# Substitutions in a nanobody against a GST N-terminal domain-containing protein

The target is a GST N-terminal domain-containing protein from Bdellovibrionota.

Target sequence: MRLQKLTETNILSVNKMSTLYHYVHCPYCIRVRMTLAFLDENYRDQVLQYDDESTPLKLTGVKMLPIWQDKSGKAMNESLDIIKHLDKDNRIPALKQADNEELENWLSKLGSNVHNLAMPYWVWTPEFKESSRNYFEAKKSKKRGPFKELAKNRNHFEEQIIKDLKYFESNLTPWYKSEEFTLADIMVAAHLWGLFVVPEFRFSDKMHSYLMAVKSKTKFDYHAPFWAN

Starting nanobody, numbered sequentially along the chain: EVQLLESGGGEVQPGGSLRLSCAASGFTISDDYVSWYRQAPGKQREWVSTISPSANIGYAESVKGRFTISRDNAKNTLYLQMSSLRAEDTAVYYCAKQDDDGSSGSSGPKFYWGQGTLVTVKP

Predicted starting complex, target first:
């Protein structure tokens, strides 16, 4: 078929490039974006609308991002599984198992407070269409309450985040519990980048310097999707 | 308490049909993403099909056109109609509920699994 042969040539050229499907502010998506930047991998960046149920279901059967689709069209989810798949040469060391478990428990607490503080502002970044914003707010409000009320209570969430970050800062040597950059630094930073959207929020000087060191180390650009117009 | 109980498995000849059922309790089946997965001997569990609360449906490529997911909200039951069965469809089939409550900082929804029902397609 003439159309099939033409599309085969152009689609094979496109299909030789892997695709990351992601939400811009999702910490688990940001983990994979940071990893791809650190590894200097070429890939197609596909930001999805939050109300797009069809694409995630077709690819993996789960409404969950990130999704990594390799050159053969095979899709996988789960951010840490994707990172392990991508880091074939083990360029990203892991922390000891006990330290990693402690970190994941701490990230669960941090992440809840970050989401309560930041989500009312995240929905207004340029990638959100009106329908996606309404969908996102409806979904998240069921557990977290109305976004207007979260915004009114922002000082509470800020205080909790600052307290959690003081604990984290005390463990920098200069990376988290390590003289070398590890997967832990990706996991933590991925939860923190979305706070740059929150008006008037300020990291401590030490945390800001840490995040700039992570940015420099990974060559990650959190704001790049905002300027792709 | 969330419970998922699969039934309808059995032995069938190639080209045959089976209908699997999953009786759900402890939640309303139309409020959540509900799925079928399968696990063949010695293989990892693989996704088969999902239906969303808004009735968006996904199928794995290997079953598309042969399997149909559906639900009966009055009976709180999920179904998988399987036709044109092949030897490679032999597996334990699991019903799953995806908890779309990602507020805990986990990497995705929590899954609740049934006990499974065996489907054997004879060579």
């Amino acid at each position: 078929m003439r159309l099939q042969k033409l599309t085969e040539t152009n689609i094979l050229s496109v299909n030789k490039m892997s695709t990351l499907y992601h939400y811009v502010h999702c910490p688990y998506c940001i983990r994979v974006r940071m990893t791809l930047a650190f590894l200097d991998e070429n890939y197609r960046d596909q930001v999805l609308q939050y109300d797009d149920e069809s694409t995630p279901l077709k690819l993996t059967g789960v409404k969950m991002l990130p999704i990594w689709q390799d050159k053969s069209g095979k899709a996988m989810n789960e951010s840490l599984d994707i990172i392990k798949h991508l880091d074939k040469d083990n360029r990203i060391p892991a922390l000891k198992q006990a330290d990693n478990e402690e970190l994941e428990n701490w990230l669960s607490k941090l992440g809840s407070n970050v989401h309560n503080l930041a989500m009312p502002y995240w929905v207004w970044t340029p990638e959100f269409k009106e329908s996606s914003r309404n969908y996102f707010e409806a979904k998240k409000s069921k557990k977290r309450g109305p976004f207007k009320e979260l915004a009114k209570n922002r000082n509470h969430f800020e205080e909790q985040i600052i307290k959690d970050l003081k604990y984290f800062e005390s463990n920098l040597t200069p990376w988290y519990k390590s003289e070398e950059f590890t997967l832990a630094d990706i996991m933590v930073a991925a939860h923190l980048w979305g706070l740059f959207v929150v008006p008037e929020f300020r990291f401590s000087d030490k945390m800001h310097s840490y995040l700039m060191a992570v940015k420099s180390k990974t060559k990650f650009d959190y704001h790049a999707p905002f300027w792709a117009n | 308490e969330v419970q998922l109980l699969e039934s309808g498995g059995g032995e069938v000849q190639p080209g045959g049909s089976l209908r699997l059922s999953c009786a759900a309790s402890g939640f309303t089946i139309s409020d959540d993403y509900v799925s079928w997965y399968r696990q063949a001997p010695g293989k990892q569990r693989e996704w088969v099909s999902t239906i969303s609360p808004s009735a968006n449906i996904g199928y794995a490529e290997s079953v598309k056109g042969r399997f149909t997911i559906s639900r009966d909200n009055a009976k709180n039951t999920l179904y998988l109609q399987m036709s044109s069965l092949r030897a490679e469809d032999t597996a334990v089939y699991y019903c799953a509920k995806q908890d779309d409550d990602g507020s805990s900082g986990s990497s995705g929804p929590k899954f609740y699994w049934g006990q499974g029902t065996l489907v054997t397609v004879k060579p």

All structures here are computer models, and the effects on binding are predicted from them rather than measured.

## Gln98 to Arg and Ser104 to Lys

Changing Gln98 to Arg and Ser104 to Lys in the binder's CDR3 makes predicted binding far weaker. Gln98 normally hydrogen-bonds to the backbone of target Gly61 and rests against Val62, while Ser104 has no steady partner. The variant cannot be placed reliably on the target. Adding positive charge to a loop near target Lys139 and Lys143 may be unfavorable, but neither substitution can be singled out.

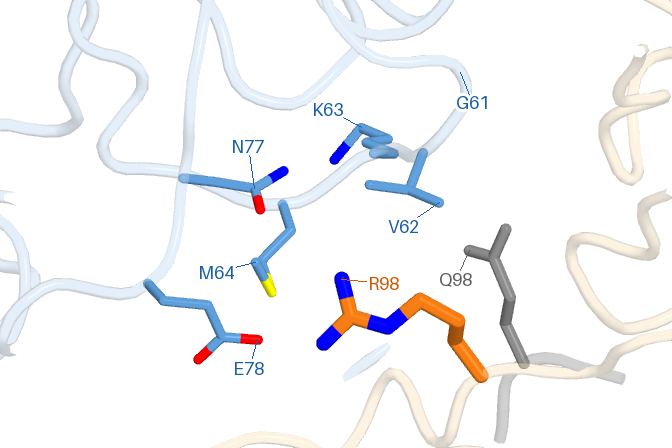
Gln98 to Arg near target Gly61, Val62 and Lys63, with the old side chain in gray, the new one in orange and target residues in blue. The close-ups each come from a single predicted structure, whose polar contacts are dashed; the text counts only contacts that most of the models share.

## Asn56 to Gly

With Asn56 to Gly in CDR2, predicted binding is much weaker than for the starting design. The asparagine hydrogen-bonds to target Glu53, and without it the model finds no dependable binding arrangement. Glycine both removes the side chain and frees the backbone, so a looser CDR2 may be part of the cost.

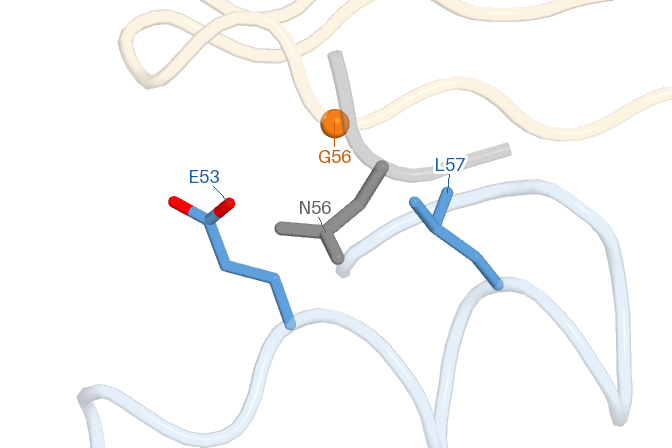
Asn56 to Gly beside target Glu53 and Leu57.

## Gly102 to Ser and Ser103 to Asp

Together, Gly102 to Ser and Ser103 to Asp strengthen predicted binding, and this CDR3 variant becomes the baseline. Gly102 has no consistent contact, whereas serine hydrogen-bonds to target Lys140. At binder position 103, a hydrogen bond to target Lys143 gives way to salt bridges with Lys140 and Arg144. A hydroxyl and a carboxylate both plausibly suit this positively charged helix, though their contributions cannot be separated.

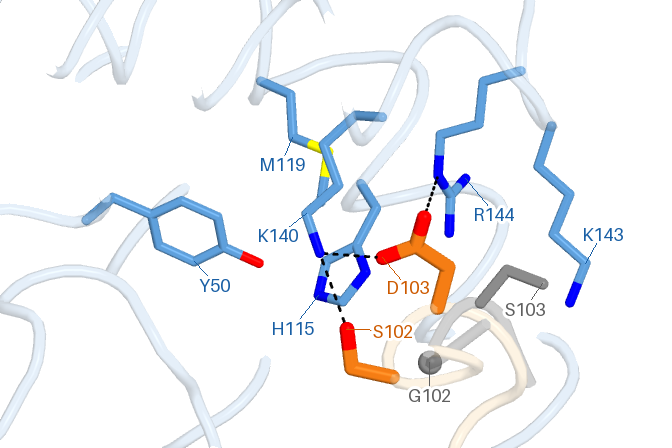
Gly102 to Ser and Ser103 to Asp, with target His115, Lys140, Lys143 and Arg144.

## Tyr33 to Phe and Asn56 to Ser

Pairing Tyr33 to Phe in CDR1 with Asn56 to Ser in CDR2 gives stronger predicted binding, and both are carried forward. Phenylalanine gives up the tyrosine's hydrogen bonds to target Glu53 and Tyr135 but keeps the ring against Glu53, Leu57 and Lys63. Binder Ser56 touches target Glu53 and Ser54 without the asparagine's hydrogen bond.

Elsewhere, binder Ser52 settles against target Glu53, and binder Gln98 adds a hydrogen bond to the backbone of target Lys63. A closer overall fit may outweigh the lost bonds. The asparagine's bond also appears dispensable, which supports flexibility as the trouble with glycine.

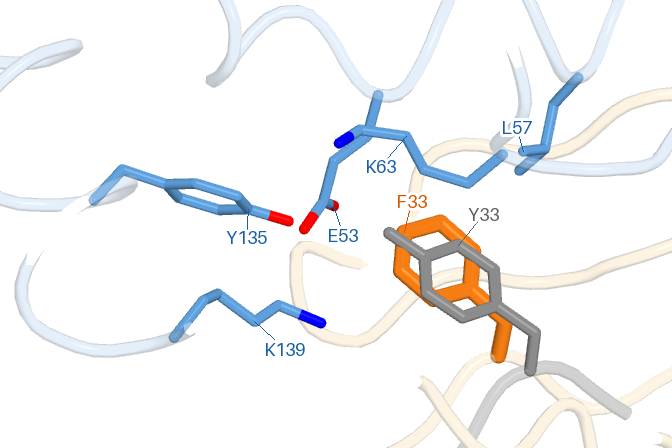
Tyr33 to Phe among target Glu53, Leu57, Lys63 and Tyr135.

## Gly58 to Ala

Gly58 to Ala in CDR2 leaves predicted binding about the same, so the baseline keeps glycine. The added methyl group turns a glancing approach to target Leu57 and Lys58 into direct contact with Leu57, and binder Pro53 meets target Glu53. However, binder Trp47, Thr50 and Ser56 lose packing with target Thr60, Gly61 and Glu53, respectively. The gains and losses seem to cancel.

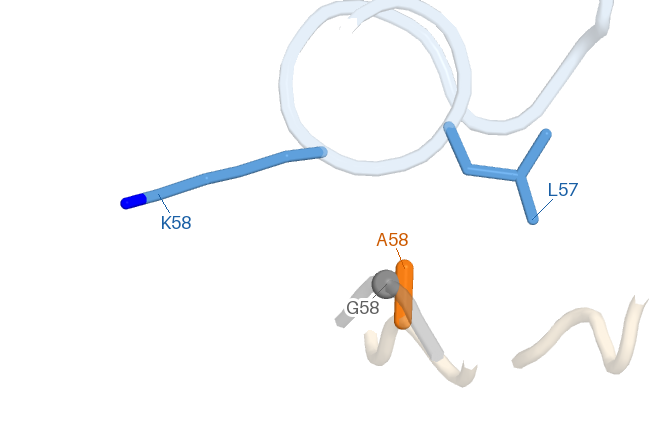
Gly58 to Ala next to target Leu57 and Lys58.

## Ser104 to Trp

After Ser104 to Trp in CDR3, predicted binding is essentially unchanged, and the substitution is not kept. Serine only grazes the target. Tryptophan reaches a largely aromatic pocket that includes target Tyr23, His25, Pro27, Tyr50, Trp122 and Phe136, and its backbone hydrogen-bonds to Tyr28. These contacts do not explain the lack of improvement, but they show that filling a pocket need not pay off.

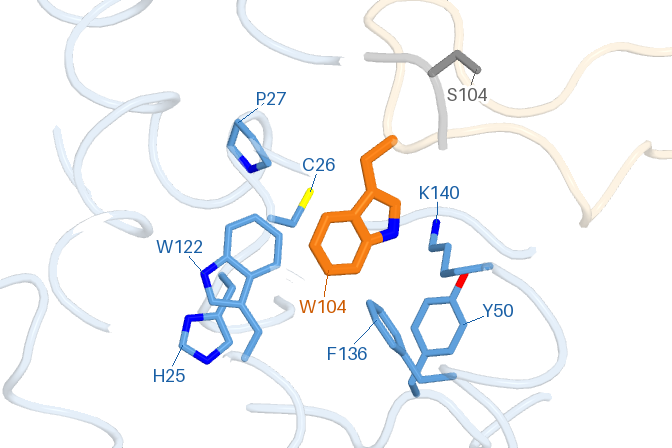
Ser104 to Trp near target Pro27, Tyr50, Trp122 and Phe136, with the old binder laid onto the new pose.

## Pro109 to Val

The CDR3 substitution Pro109 to Val yields stronger predicted binding and joins the baseline. Both side chains lie against target Val62 and Met64, a hydrophobic patch on a loop. The differences appear elsewhere: binder Asp100 gains a salt bridge to target Lys140, and binder Ser102 gains hydrogen bonds to target Tyr28 and Arg144, although binder Ser56 leaves target Glu53. Removing proline's backbone constraint may let CDR3 settle better while valine preserves the nonpolar contact.

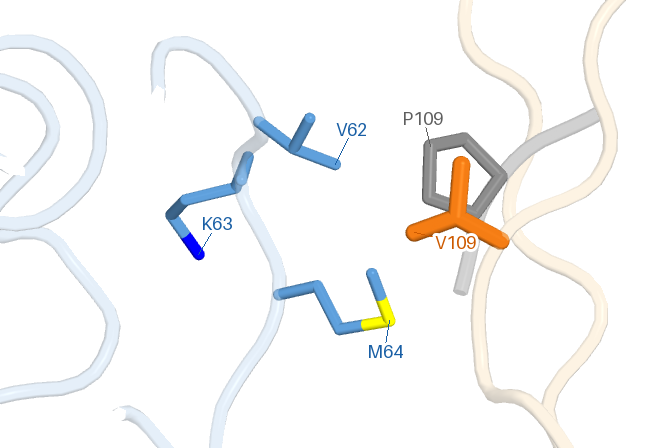
Pro109 to Val alongside target Val62, Lys63 and Met64.

## Ser104 to Thr

Ser104 to Thr weakens predicted binding, so serine stays. Threonine, like serine, only brushes target Tyr28, but other parts of CDR3 lose their hold. The hydrogen bonds from binder Gln98 to target Gly61 and from binder Ser102 to target Tyr28 disappear, as does the salt bridge from binder Asp100 to target Lys140. Since the much larger tryptophan is tolerated in the earlier baseline, branching next to the backbone is a likelier problem than size.

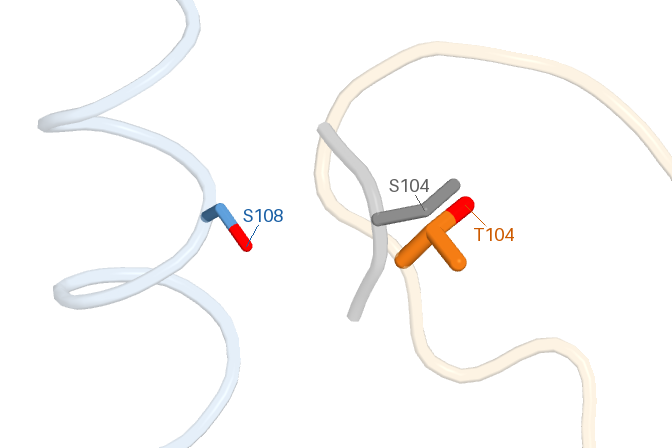
Ser104 to Thr near target Ser108.

## Asp100 to Lys

Reversing a CDR3 charge with Asp100 to Lys produces weaker predicted binding, and the baseline stands. Aspartate sits against target Lys139 and Lys140 and forms a salt bridge with the latter, while lysine finds no stable partner. The binder shifts, gaining a backbone hydrogen bond from its Gly108 to target Glu78 but losing contacts with target Gly61 and Val62. Repulsion from the lysine-rich helix is a reasonable explanation.

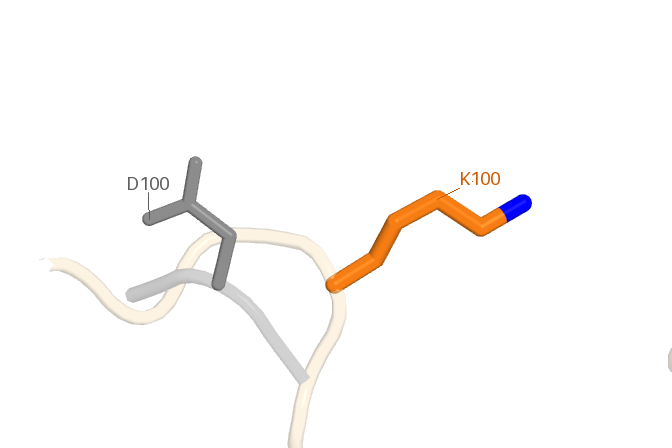
Asp100 to Lys, with the old binder laid onto the new pose and no target residue close enough to draw.

## Pro53 to His and Asp103 to Leu

When Pro53 to His in CDR2 accompanies Asp103 to Leu in CDR3, predicted binding is far weaker, and neither is kept. Asp103 in this baseline hydrogen-bonds to target Ser108 and His115 and forms salt bridges with Lys143 and Arg144. Leucine offers only nonpolar contact with target Gly111, Ser112 and His115.

Histidine reaches target Tyr135, where proline merely skims Glu53, and the neighboring CDR2 serines rearrange their contacts with Glu53. Losing the aspartate's polar network probably hurts, but the histidine could contribute too.

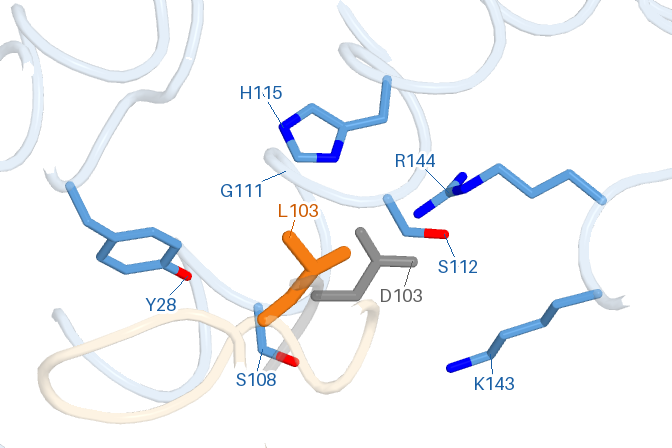
Asp103 to Leu among target Ser112, His115, Lys143 and Arg144.

## Ser102 to Thr and Asp103 to Trp

The variant carrying Ser102 to Thr and Asp103 to Trp is predicted to bind more weakly and is set aside. Threonine loses the serine's hydrogen bonds to target Tyr28 and Arg144. Tryptophan lies against target Pro27, Tyr28 and His115 but cannot form salt bridges. Binder Asp99 and Asp101 pick up target Lys143 and Arg144, apparently without making up for the polar contacts lost along the loop.

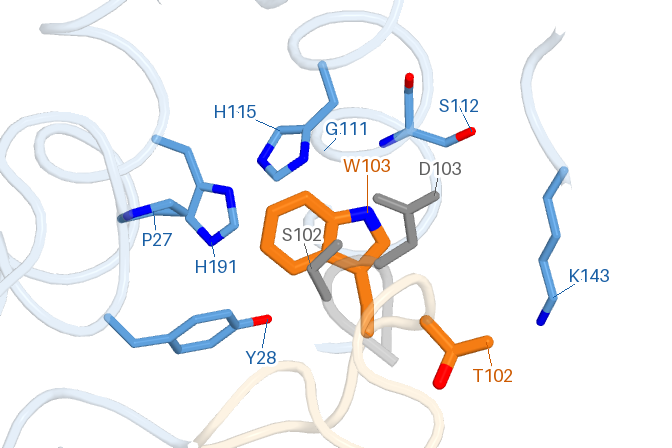
Ser102 to Thr and Asp103 to Trp, with target Pro27, Tyr28, His115 and Lys143.

## Ser56 to Tyr and Ser104 to Ile

Combining Ser56 to Tyr in CDR2 with Ser104 to Ile in CDR3 weakens predicted binding, so both serines remain. Tyrosine touches target Ser54, as the serine does, while isoleucine gains contact with target Cys26, Tyr50, His115 and Phe136. The binder moves and forms new salt bridges, but its Thr50 and Gln98 lose contacts with target Gly61 and Val62. Isoleucine branches like threonine and might disturb CDR3 similarly, although this pair does not isolate it.

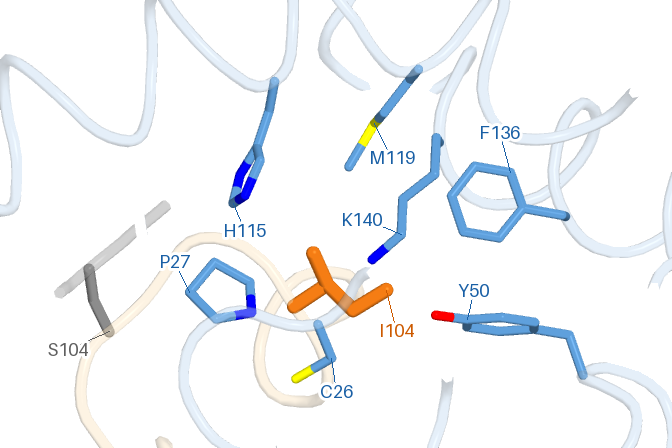
Ser104 to Ile near target Cys26, Tyr50, His115 and Phe136, with the old binder laid onto the new pose.

## Phe111 to Val

Shrinking Phe111 to Val in CDR3 makes predicted binding much weaker, and phenylalanine is retained. Its ring rests on target Val62, whereas valine makes no lasting contact. Binder Thr50 also loses packing against target Gly61, and binder Ser54 loses its backbone hydrogen bond to target Glu53. Hydrophobic character alone seems insufficient here, since the side chain must also reach the target.

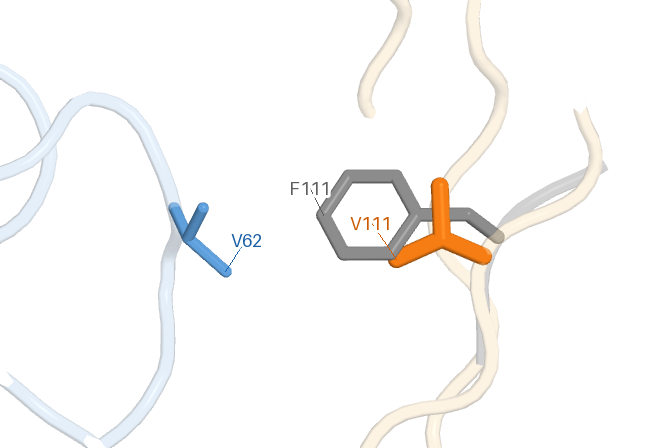
Phe111 to Val opposite target Val62.

## Gly108 to Thr

With Gly108 to Thr in CDR3, predicted binding is stronger, and the variant becomes the baseline. Glycine hardly reaches target Tyr28, but threonine sits against it. Binder Asp100 loses contact with target Lys139, and binder Ser102 loses its hydrogen bond to target Arg144. The added packing, perhaps helped by a less flexible backbone, appears to outweigh those losses.

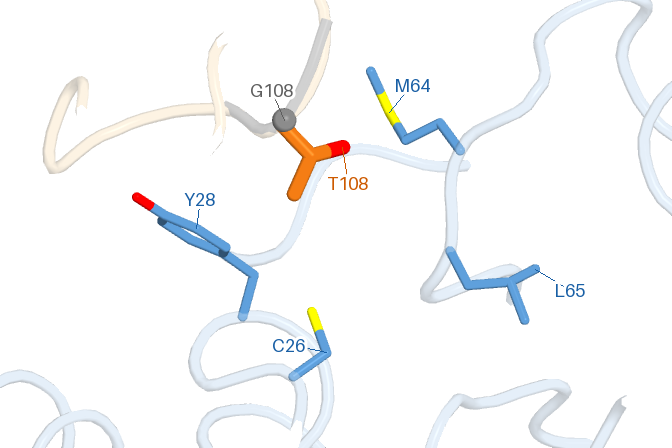
Gly108 to Thr beside target Cys26, Tyr28, Met64 and Leu65.

## Thr50 to Gln and Gly105 to Gln

Introducing Thr50 to Gln in CDR2 and Gly105 to Gln in CDR3 leaves predicted binding far weaker, so the baseline is unchanged. Thr50 fits against target Leu57 and Gly61 and hydrogen-bonds to the Gly61 backbone. Gly105 uses its own backbone to bond with target Tyr28 and Arg31. Longer side chains could crowd either site, but the variant's placement is too uncertain to show what happens.

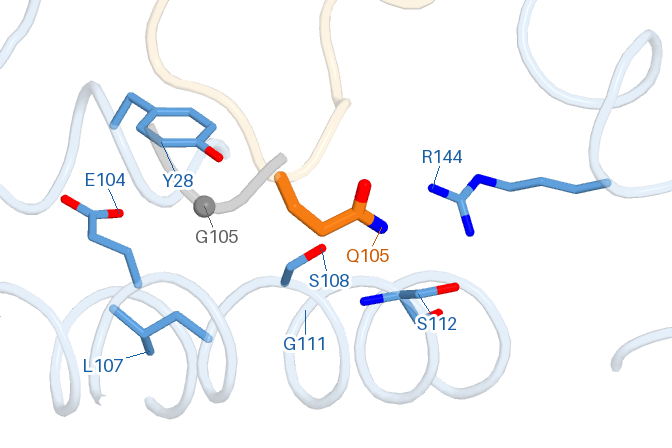
Gly105 to Gln near target Tyr28, Glu104, Leu107 and Ser108.

## Ser52 to Glu

For Ser52 to Glu in CDR2, predicted binding is much weaker, and serine stays. The small hydroxyl side chain nestles against target Glu53 and hydrogen-bonds to it. No trustworthy arrangement emerges with glutamate, which would probably force a larger, negatively charged group against the target's own carboxylate.

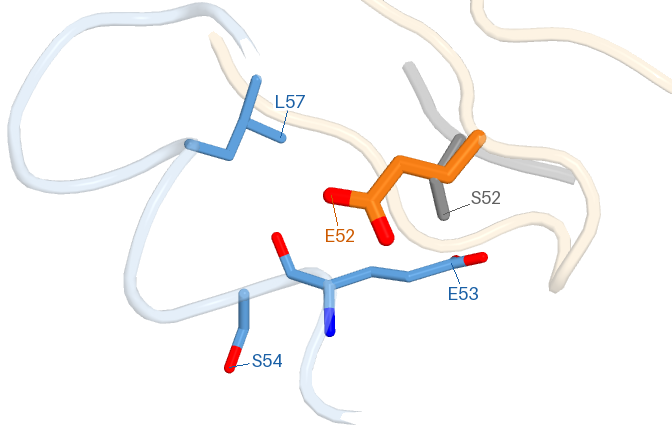
Ser52 to Glu with target Glu53, Ser54 and Leu57.

## Gln98 to Met and Gly105 to Phe

The CDR3 pair Gln98 to Met and Gly105 to Phe gives weaker predicted binding and is not adopted. Methionine keeps contact with target Val62 but cannot reproduce glutamine's hydrogen bonds to the Gly61 and Lys63 backbone. Phenylalanine enters the target's aromatic pocket around Tyr23, Tyr50, Trp122 and Phe136, while the glycine's backbone bonds to Tyr28 and Arg31 vanish. The binder shifts, and its Asp100 and Ser102 lose their bonds to target Lys140. The new nonpolar contacts apparently fail to repay the polar ones.

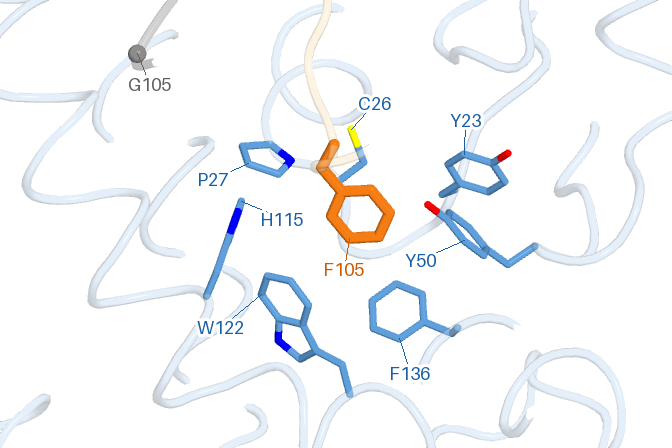
Gly105 to Phe among target Tyr23, Tyr50, Trp122 and Phe136, with the old binder laid onto the new pose.

## The resulting design and what the target favors

The best design carries Tyr33 to Phe, Asn56 to Ser, Gly102 to Ser, Ser103 to Asp, Gly108 to Thr and Pro109 to Val. Its predicted binding is far stronger than that of the starting nanobody, and its interface is modelled with confidence.

Final sequence: EVQLLESGGGEVQPGGSLRLSCAASGFTISDDFVSWYRQAPGKQREWVSTISPSASIGYAESVKGRFTISRDNAKNTLYLQMSSLRAEDTAVYYCAKQDDDSDSGSSTVKFYWGQGTLVTVKP

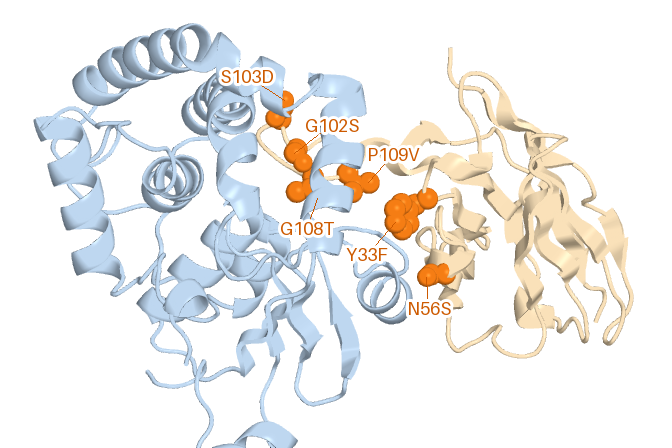
The whole final complex, with the target in pale blue, the binder in pale orange and side chains that differ from the start as orange spheres.

The predictions favor an acidic, polar stretch of CDR3 facing the target's basic helix. Binder Asp99, Asp100 and Asp103 pair with target Lys143, Lys140 and Arg144, respectively, and binder Ser102 adds a hydrogen bond to Lys140. Target Tyr28 is held by the side chain of binder Thr108 and the backbones of Ser102 and Gly105.

The target loop from Gly61 to Met64 is best served by hydrogen bonds to its backbone, from binder Thr50 and Gln98, and by hydrophobic cover from framework Trp47, Val109 and a large ring at position 111. Around target Glu53 and Leu57, the favored combination is binder Phe33 with small hydroxyl side chains at positions 52, 54 and 56.

The predictions argue against placing like charges opposite the target at binder positions 52 and 100, using glycine at 56, branching near the backbone at 104, or shortening Phe111. Variants replacing Thr50, Gln98, Asp103 or Gly105 also fare worse, though each carries a second substitution. Reaching into the aromatic pocket brings no predicted gain in these variants, so the models favor modest additions that preserve most of the polar network.